User: The target is the U11/U12 small nuclear ribonucleoprotein 25 kDa protein from Psyllidae. Where does this 67-residue minibinder sit on it?

Target: MDEVCLQSSFNKNMKDLDQLLTETKEAIKNIRTQNTLSHLPQDVTVEEIKSEMELLHGQSIMCCIQADNKKFDIVISPKNTRVSDLKRTIERQITMQMKRKGLSKQISWRHVWKSYWLSFDGIKLTNEKSLLSELGIESQCEITFVKRLKDKVRIK

Starting binder: SKKEKNEKKFKLTLFSELKFAAEGYQGFAKLKREGKAGASAAEKELKKSLKEVKQMFKDALEAAAAN

Backbone model:
């Protein structure tokens, strides 16, 4: 008897949840169609909304990541952010941007980091603990990928 | 300028409301996935999230009317 009552209550909550999912998606659509927000994608994420707010507050900067003749704009905090944090941010934001472009291939970020260094202003970012602020990374900077030297192990 | 500051503040208000709506959607999607596996635990979270979403809708409607 109690399980039947619990199942009935659960089914009602799931129907209400489906209605809320529909209503929240419609609310997102309505807010996003405001002139000042229309540049955001239809499937905008919480992370992306937070990034936009941080840019407006001056708490974050936009960096251009160039890979294979493609450019990706990412948002990152310049304060107390290390190279390791930059790499994780690149993984999340570029993966999402590629998914939206219809690129179904999964990126093996493990392979990328084994094969490439990030480079800023011609300098390889080899120390994962380095702070971005100390490296001079600022808004509108360009960060590229530079292939690691394969022969390091062969060179005695 | 005072006009530029007011426009930035209005834009930040819209982003804040958009963030609350997106967080609600993300939370409801999570509850739907977990609710199939743990009905009694999901009920409390669902009710809490419903209350939060109702407030976000109210705030979003007020912001849109203020334009």
């Amino acid at each position: 008897m109690d399980e039947v009552c619990l199942q009935s209550s659960f089914n009602k909550n799931m129907k209400d949840l489906d209605q809320l999912l529909t209503e929240t998606k419609e609310a997102i659509k309505n807010i996003r169609t405001q002139n000042t927000l229309s540049h955001l994608p239809q499937d905008v994420t919480v992370e992306e909304i937070k990034s936009e707010m941080e840019l407006l507050h001056g708490q974050s900067i936009m960096c251009c990541i160039q890979a294979d003749n493609k450019k990706f704009d990412i948002v990152i905090s310049p304060k107390n952010t290390r190279v390791s944090d930059l790499k994780r941010t690149i993984e999340r934001q570029i993966t999402m941007q590629m998914k939206r472009k219809g690129l179904s291939k999964q990126i093996s970020w493990r392979h990328v980091w084994k094969s490439y260094w990030l480079s800023f202003d011609g300098i390889k970012l080899t120390n994962e603990k380095s702070l971005l602020s100390e490296l001079g990374i600022e808004s509108q900077c360009e960060i590229t990928f530079v292939k690691r030297l394969k022969d390091k192990v062969r060179i005695k | 300028s005072k006009k530029e500051k007011n426009e930035k503040k209005f834009k930040l208000t819209l982003f804040s409301e958009l963030k609350f709506a997106a967080e609600g959607y993300q939370g409801f999607a999570k509850l739907k996935r977990e609710g199939k596996a743990g009905a009694s635990a999901a009920e409390k979270e669902l009710k809490k999230s419903l209350k939060e979403v109702k407030q976000m809708f109210k705030d979003a409607l007020e912001a849109a009317a203020a334009n």

Model: Its two helices lie against a mostly helical, largely hydrophobic surface running roughly from target M14 to H57. Every structure and binding outcome here is computed, with nothing measured. Each variant is compared with the reference, the best design so far.

User: What does F to P at position 15 of the binder do?

Model: F15, in the first helix, touches target L37, L40, I49, E52, M53 and L56. Predicted affinity falls with the replacement, and no reliable pose emerges. Proline probably both disrupts the helix and vacates a broad hydrophobic patch.

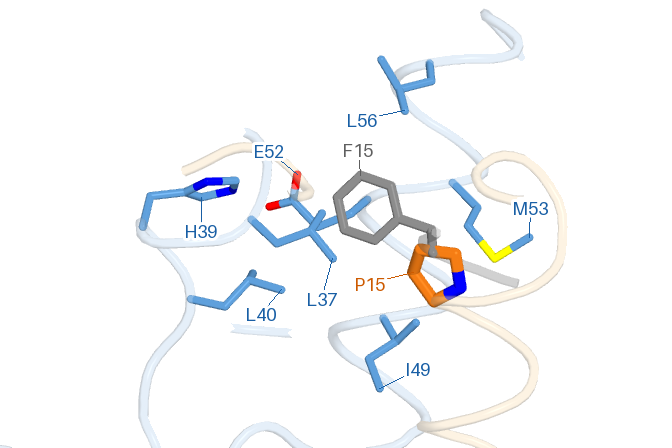
F to P at position 15, overlaid on the reference pose, with the old side chain gray, the new one orange and target residues including L37, I49 and M53 blue. The close-ups each come from a single predicted structure, whose polar contacts are dashed; the description keeps to bonds found in a majority of the models.

User: And A to M at position 39?

Model: A39 sits in the binder's loop without a consistent target contact. This variant ranks worse and cannot be placed with confidence. The contacts do not explain why.

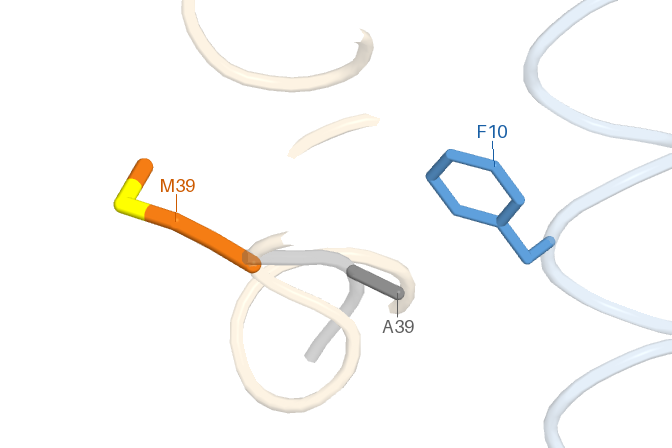
A to M at position 39, overlaid on the reference pose, with target F10.

User: What about Y to I at position 25?

Model: Y25, in the first helix, rests against target L21, T24, K25 and I28. Isoleucine is predicted to impair binding. The pose becomes uncertain, perhaps because a shorter, branched side chain cannot span the surface that the ring covers.

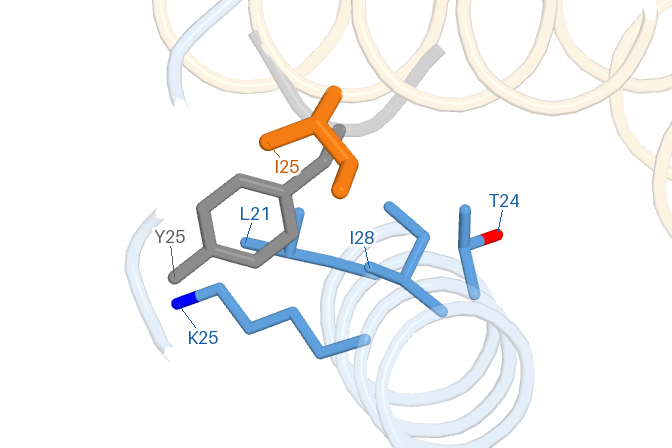
Y to I at position 25, with target L21, T24, K25 and I28.

User: How does F to L at position 57 fare?

Model: F57, in the second helix, touches target T24. The variant ranks about the same, so the reference stays. Leucine meets target I31 instead, while other contacts come and go across the interface. Either hydrophobic side chain seems acceptable here.

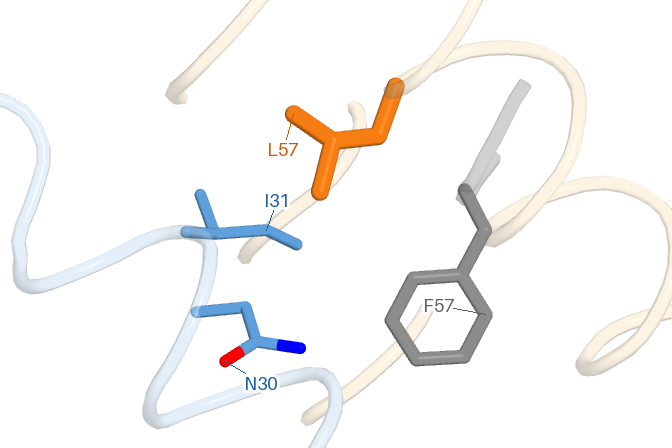
F to L at position 57, with the old binder overlaid on the new pose beside target N30 and I31.

User: And K to N at position 11?

Model: K11, in the first helix, lies against target L56. Asparagine underperforms in silico, leaving no dependable pose. It may be too short and polar to stand in for lysine's hydrocarbon stem.

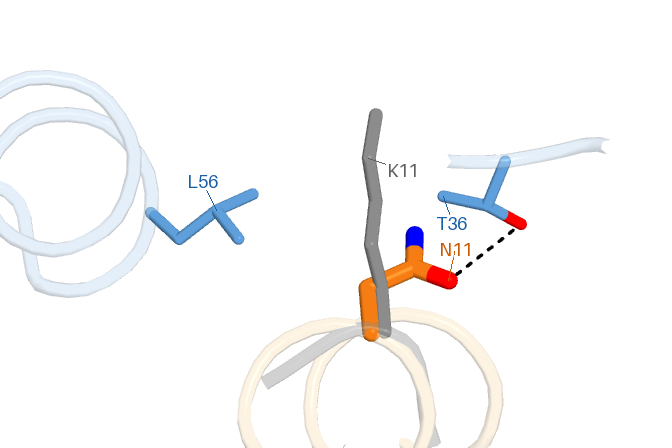
K to N at position 11, with target T36 and L56.

User: What happens with F to I at position 28?

Model: F28, in the first helix, contacts target L17, L20, L21 and T24. The replacement is expected to reduce affinity. Placement is uncertain, and isoleucine plausibly fits this leucine cluster less well than a flat ring does.

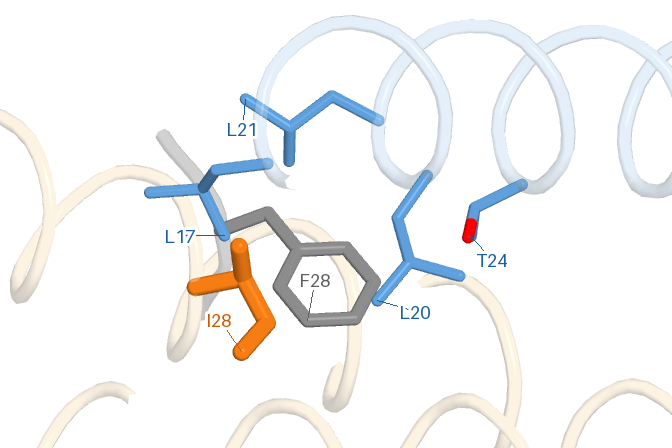
F to I at position 28, with target L17, L20, L21 and T24.

User: And G to T at position 24?

Model: G24, in the first helix, has no persistent target contact. Predicted affinity rises sharply, and this variant becomes the reference. The new threonine meets the target's own T24. Binder K19 gains target V46, and binder A37 gains target N13 and M14. Meanwhile, binder F28 loses target T24, binder L50 loses target L20, and binder E43 loses its hydrogen bond to target S9. Threonine may fill a small gap, and removing glycine may steady the helix.

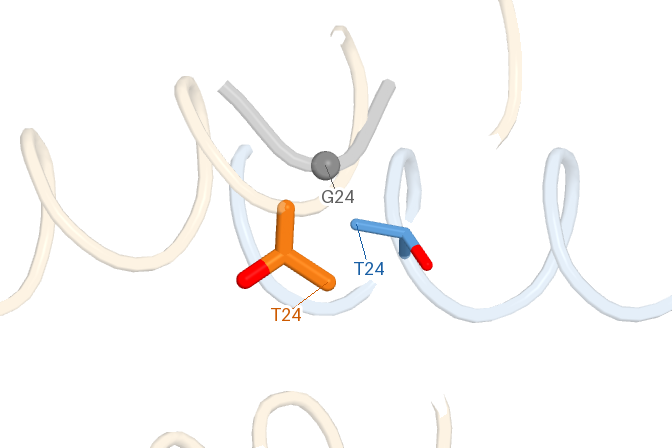
G to T at position 24, with target T24.

User: What about K to R at position 11?

Model: In this reference, K11 touches target T36 and L56. Arginine ranks worse. It keeps both contacts, while target V46 trades binder K19 for binder Q26. With charge and local partners preserved, the contacts offer no clear explanation.

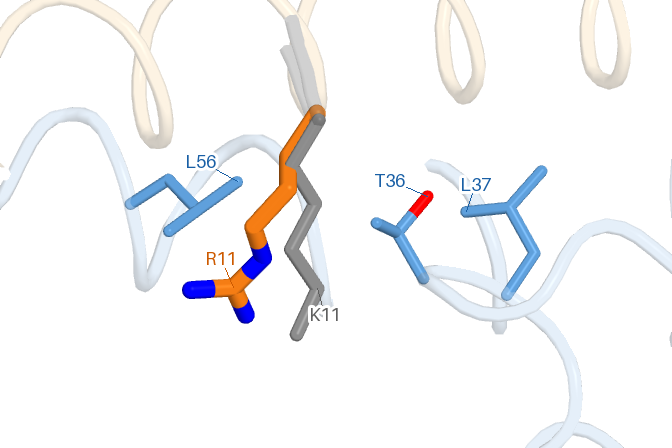
K to R at position 11, with target T36, L37 and L56.

User: And E to G at position 23?

Model: Binder E23, in the first helix, leans on target V46. Predicted affinity falls. Glycine only grazes that valine, so lost packing and a more flexible helix are both plausible causes.

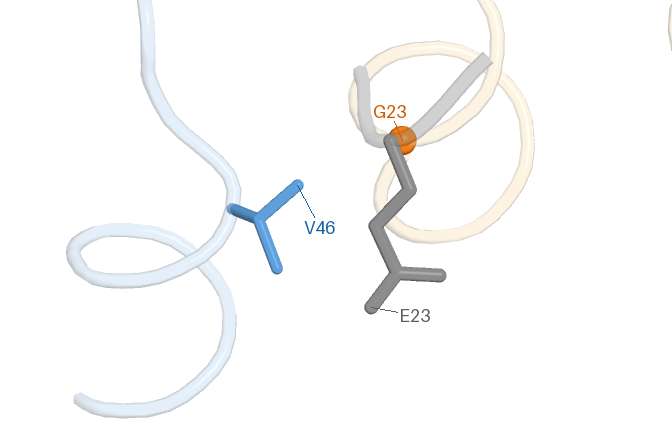
E to G at position 23, with target V46.

User: How does T to K at position 24 fare?

Model: Binder T24 sits against target T24. Lysine is predicted to impair binding severely, and no trustworthy pose remains. A space that suits threonine may be too tight for a long, charged side chain.

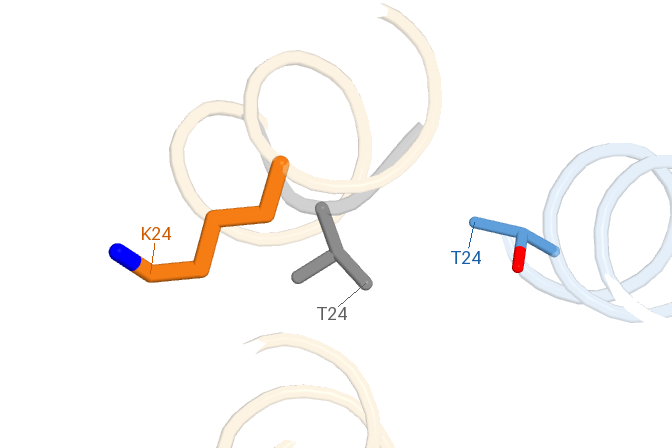
T to K at position 24, overlaid on the reference pose, with target T24.

User: What does S to L at position 16 do?

Model: S16, in the first helix, just brushes target M53. The variant ranks far worse, with no well-defined placement. Leucine might crowd the neighboring packing, though so faint a contact does not establish that.

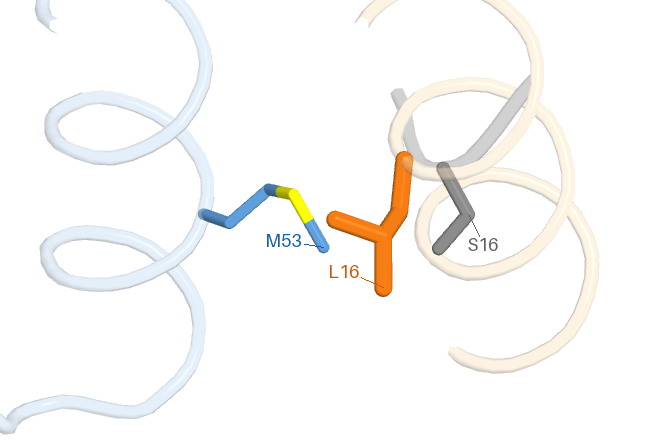
S to L at position 16, overlaid on the reference pose, with target M53.

User: And L to H at position 31?

Model: L31, in the first helix, makes only glancing contact with target L17 in this reference. Predicted affinity is essentially unchanged, and the replacement is not kept. Histidine rests more fully on that leucine, suggesting a tolerant position at the interface's edge.

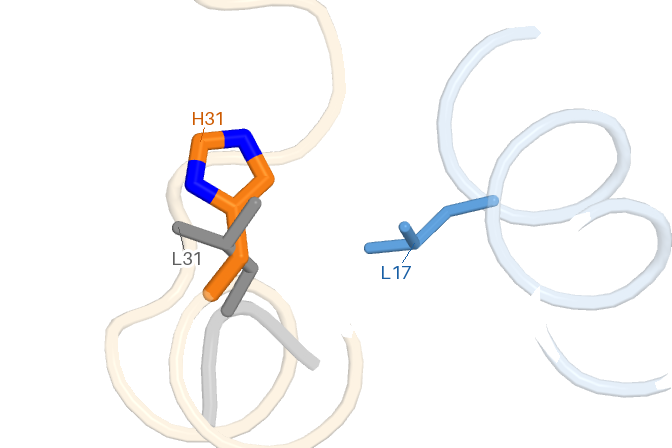
L to H at position 31, with target L17.

User: What about L to H at position 50?

Model: L50, in the second helix, now lies against target E23 and T24. Histidine underperforms badly in silico. It hydrogen-bonds to both and touches target L20, but binder L14 loses target Q34, and binder F57 loses target I31 and Q34. The new bonds probably cannot repay the cost of burying a polar group and disturbing packing elsewhere.

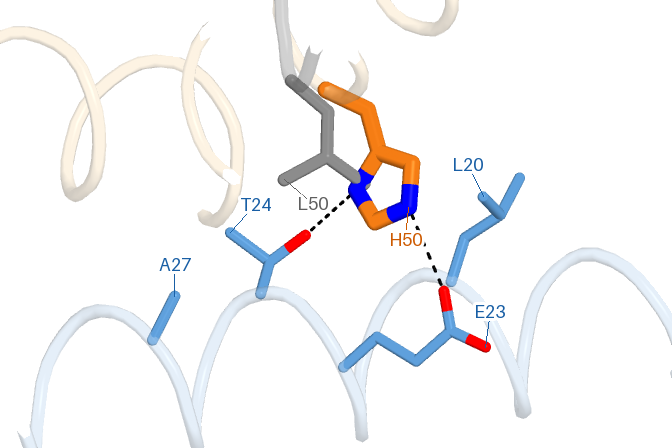
L to H at position 50, with target L20, E23, T24 and A27.

User: And K to S at position 11?

Model: K11 still contacts target T36 and L56. Serine is expected to reduce affinity greatly, and the pose is unresolved. Taken with asparagine and arginine, this suggests that lysine's particular reach and slender shape matter.

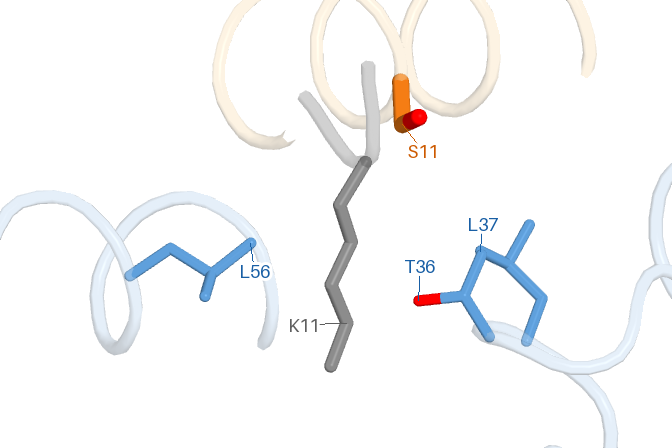
K to S at position 11, overlaid on the reference pose, with target T36, L37 and L56.

User: What happens with L to A at position 18?

Model: L18, in the first helix, nestles among target I28, I31 and I49. Predicted affinity falls steeply. Of these, alanine reaches only I49, probably leaving a hydrophobic cavity. New contacts from binder A21 to target I28 and from binder Q26 to target V46 apparently do not compensate.

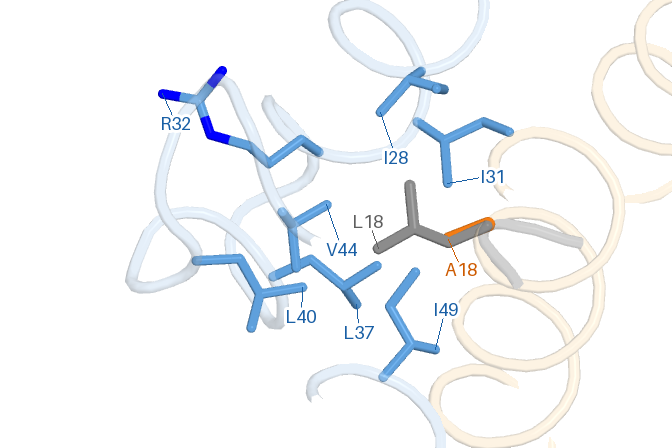
L to A at position 18, with target residues including I28, I31 and I49.

User: And L to R at position 50?

Model: Binder L50 touches target E23 and T24. Arginine ranks far worse and yields no reliable pose, despite the nearby negative charge. As with histidine, the likely problem is a polar group where nonpolar packing fits better.

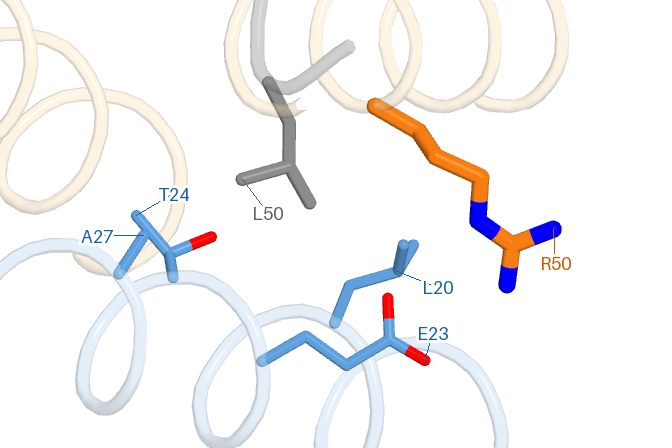
L to R at position 50, overlaid on the reference pose, with target L20, E23, T24 and A27.

User: How does F to Y at position 28 fare?

Model: F28 now covers target L17, L20 and L21. Tyrosine is predicted to impair binding heavily, and the binder's placement becomes uncertain. Its added hydroxyl may lack room or a hydrogen-bond partner among the leucines.

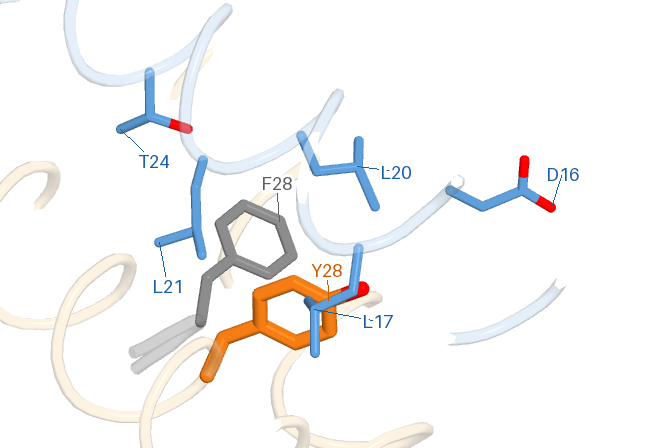
F to Y at position 28, overlaid on the reference pose, with target residues including L17, L20 and L21.

User: What about A to I at position 22?

Model: A22, in the first helix, scarcely reaches target I28, V46 and I49. Isoleucine outperforms it in silico, making this variant the reference. It settles against target I28 and V46, probably filling spare hydrophobic space. Binder F10 gains target T36 and binder L18 gains target R32, while binder E23 loses target V46.

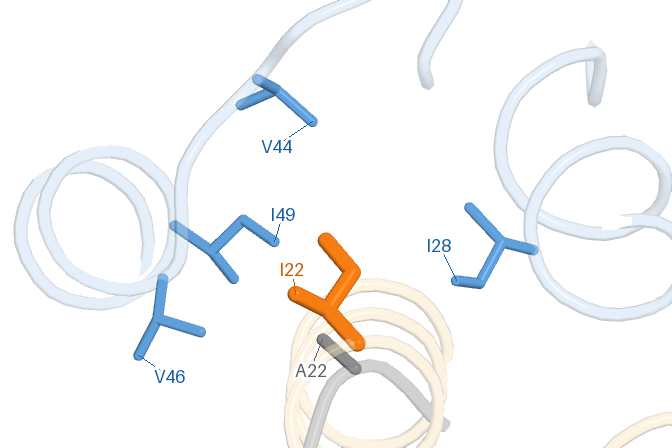
A to I at position 22, with target I28, V44, V46 and I49.

User: Which design ranks best overall?

Model: The one carrying G to T at position 24 and A to I at position 22. It ranks far better than the start, with a confidently predicted interface.

Its sequence: SKKEKNEKKFKLTLFSELKFAIETYQGFAKLKREGKAGASAAEKELKKSLKEVKQMFKDALEAAAAN

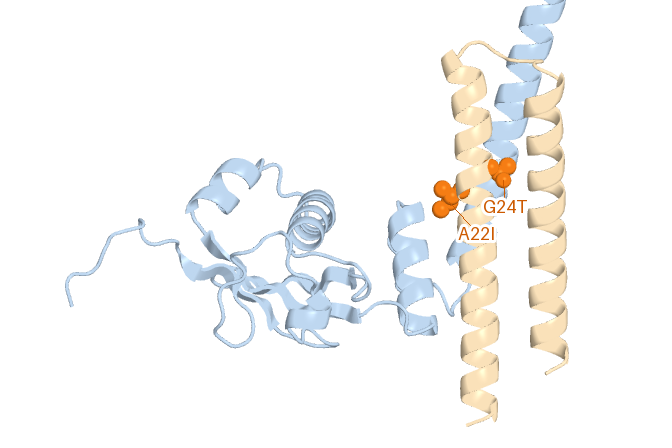
The whole final complex, with the target pale blue, the binder pale orange and the side chains that differ from the start as orange spheres.

User: What does this target want from a binder?

Model: The predictions favor a closely fitted, largely hydrophobic face on the binder's first helix. F15 covers the patch around target L37 and M53, L18 reaches the target's isoleucines, Y25 spans target L21 to I28, and F28 puts a nonpolar ring on the target's leucine cluster. Between them, the predictions prefer isoleucine at binder position 22 and compact threonine at 24, with lysine at 11 and a small residue at 16.

On the second helix they favor leucine at 50, while 57 accepts phenylalanine or leucine. They argue against proline at 15, glycine at 23 or 24, shrinking the first helix's hydrophobic anchors, lysine at 24, and added polar groups at 28 or 50, even where those offer new hydrogen bonds.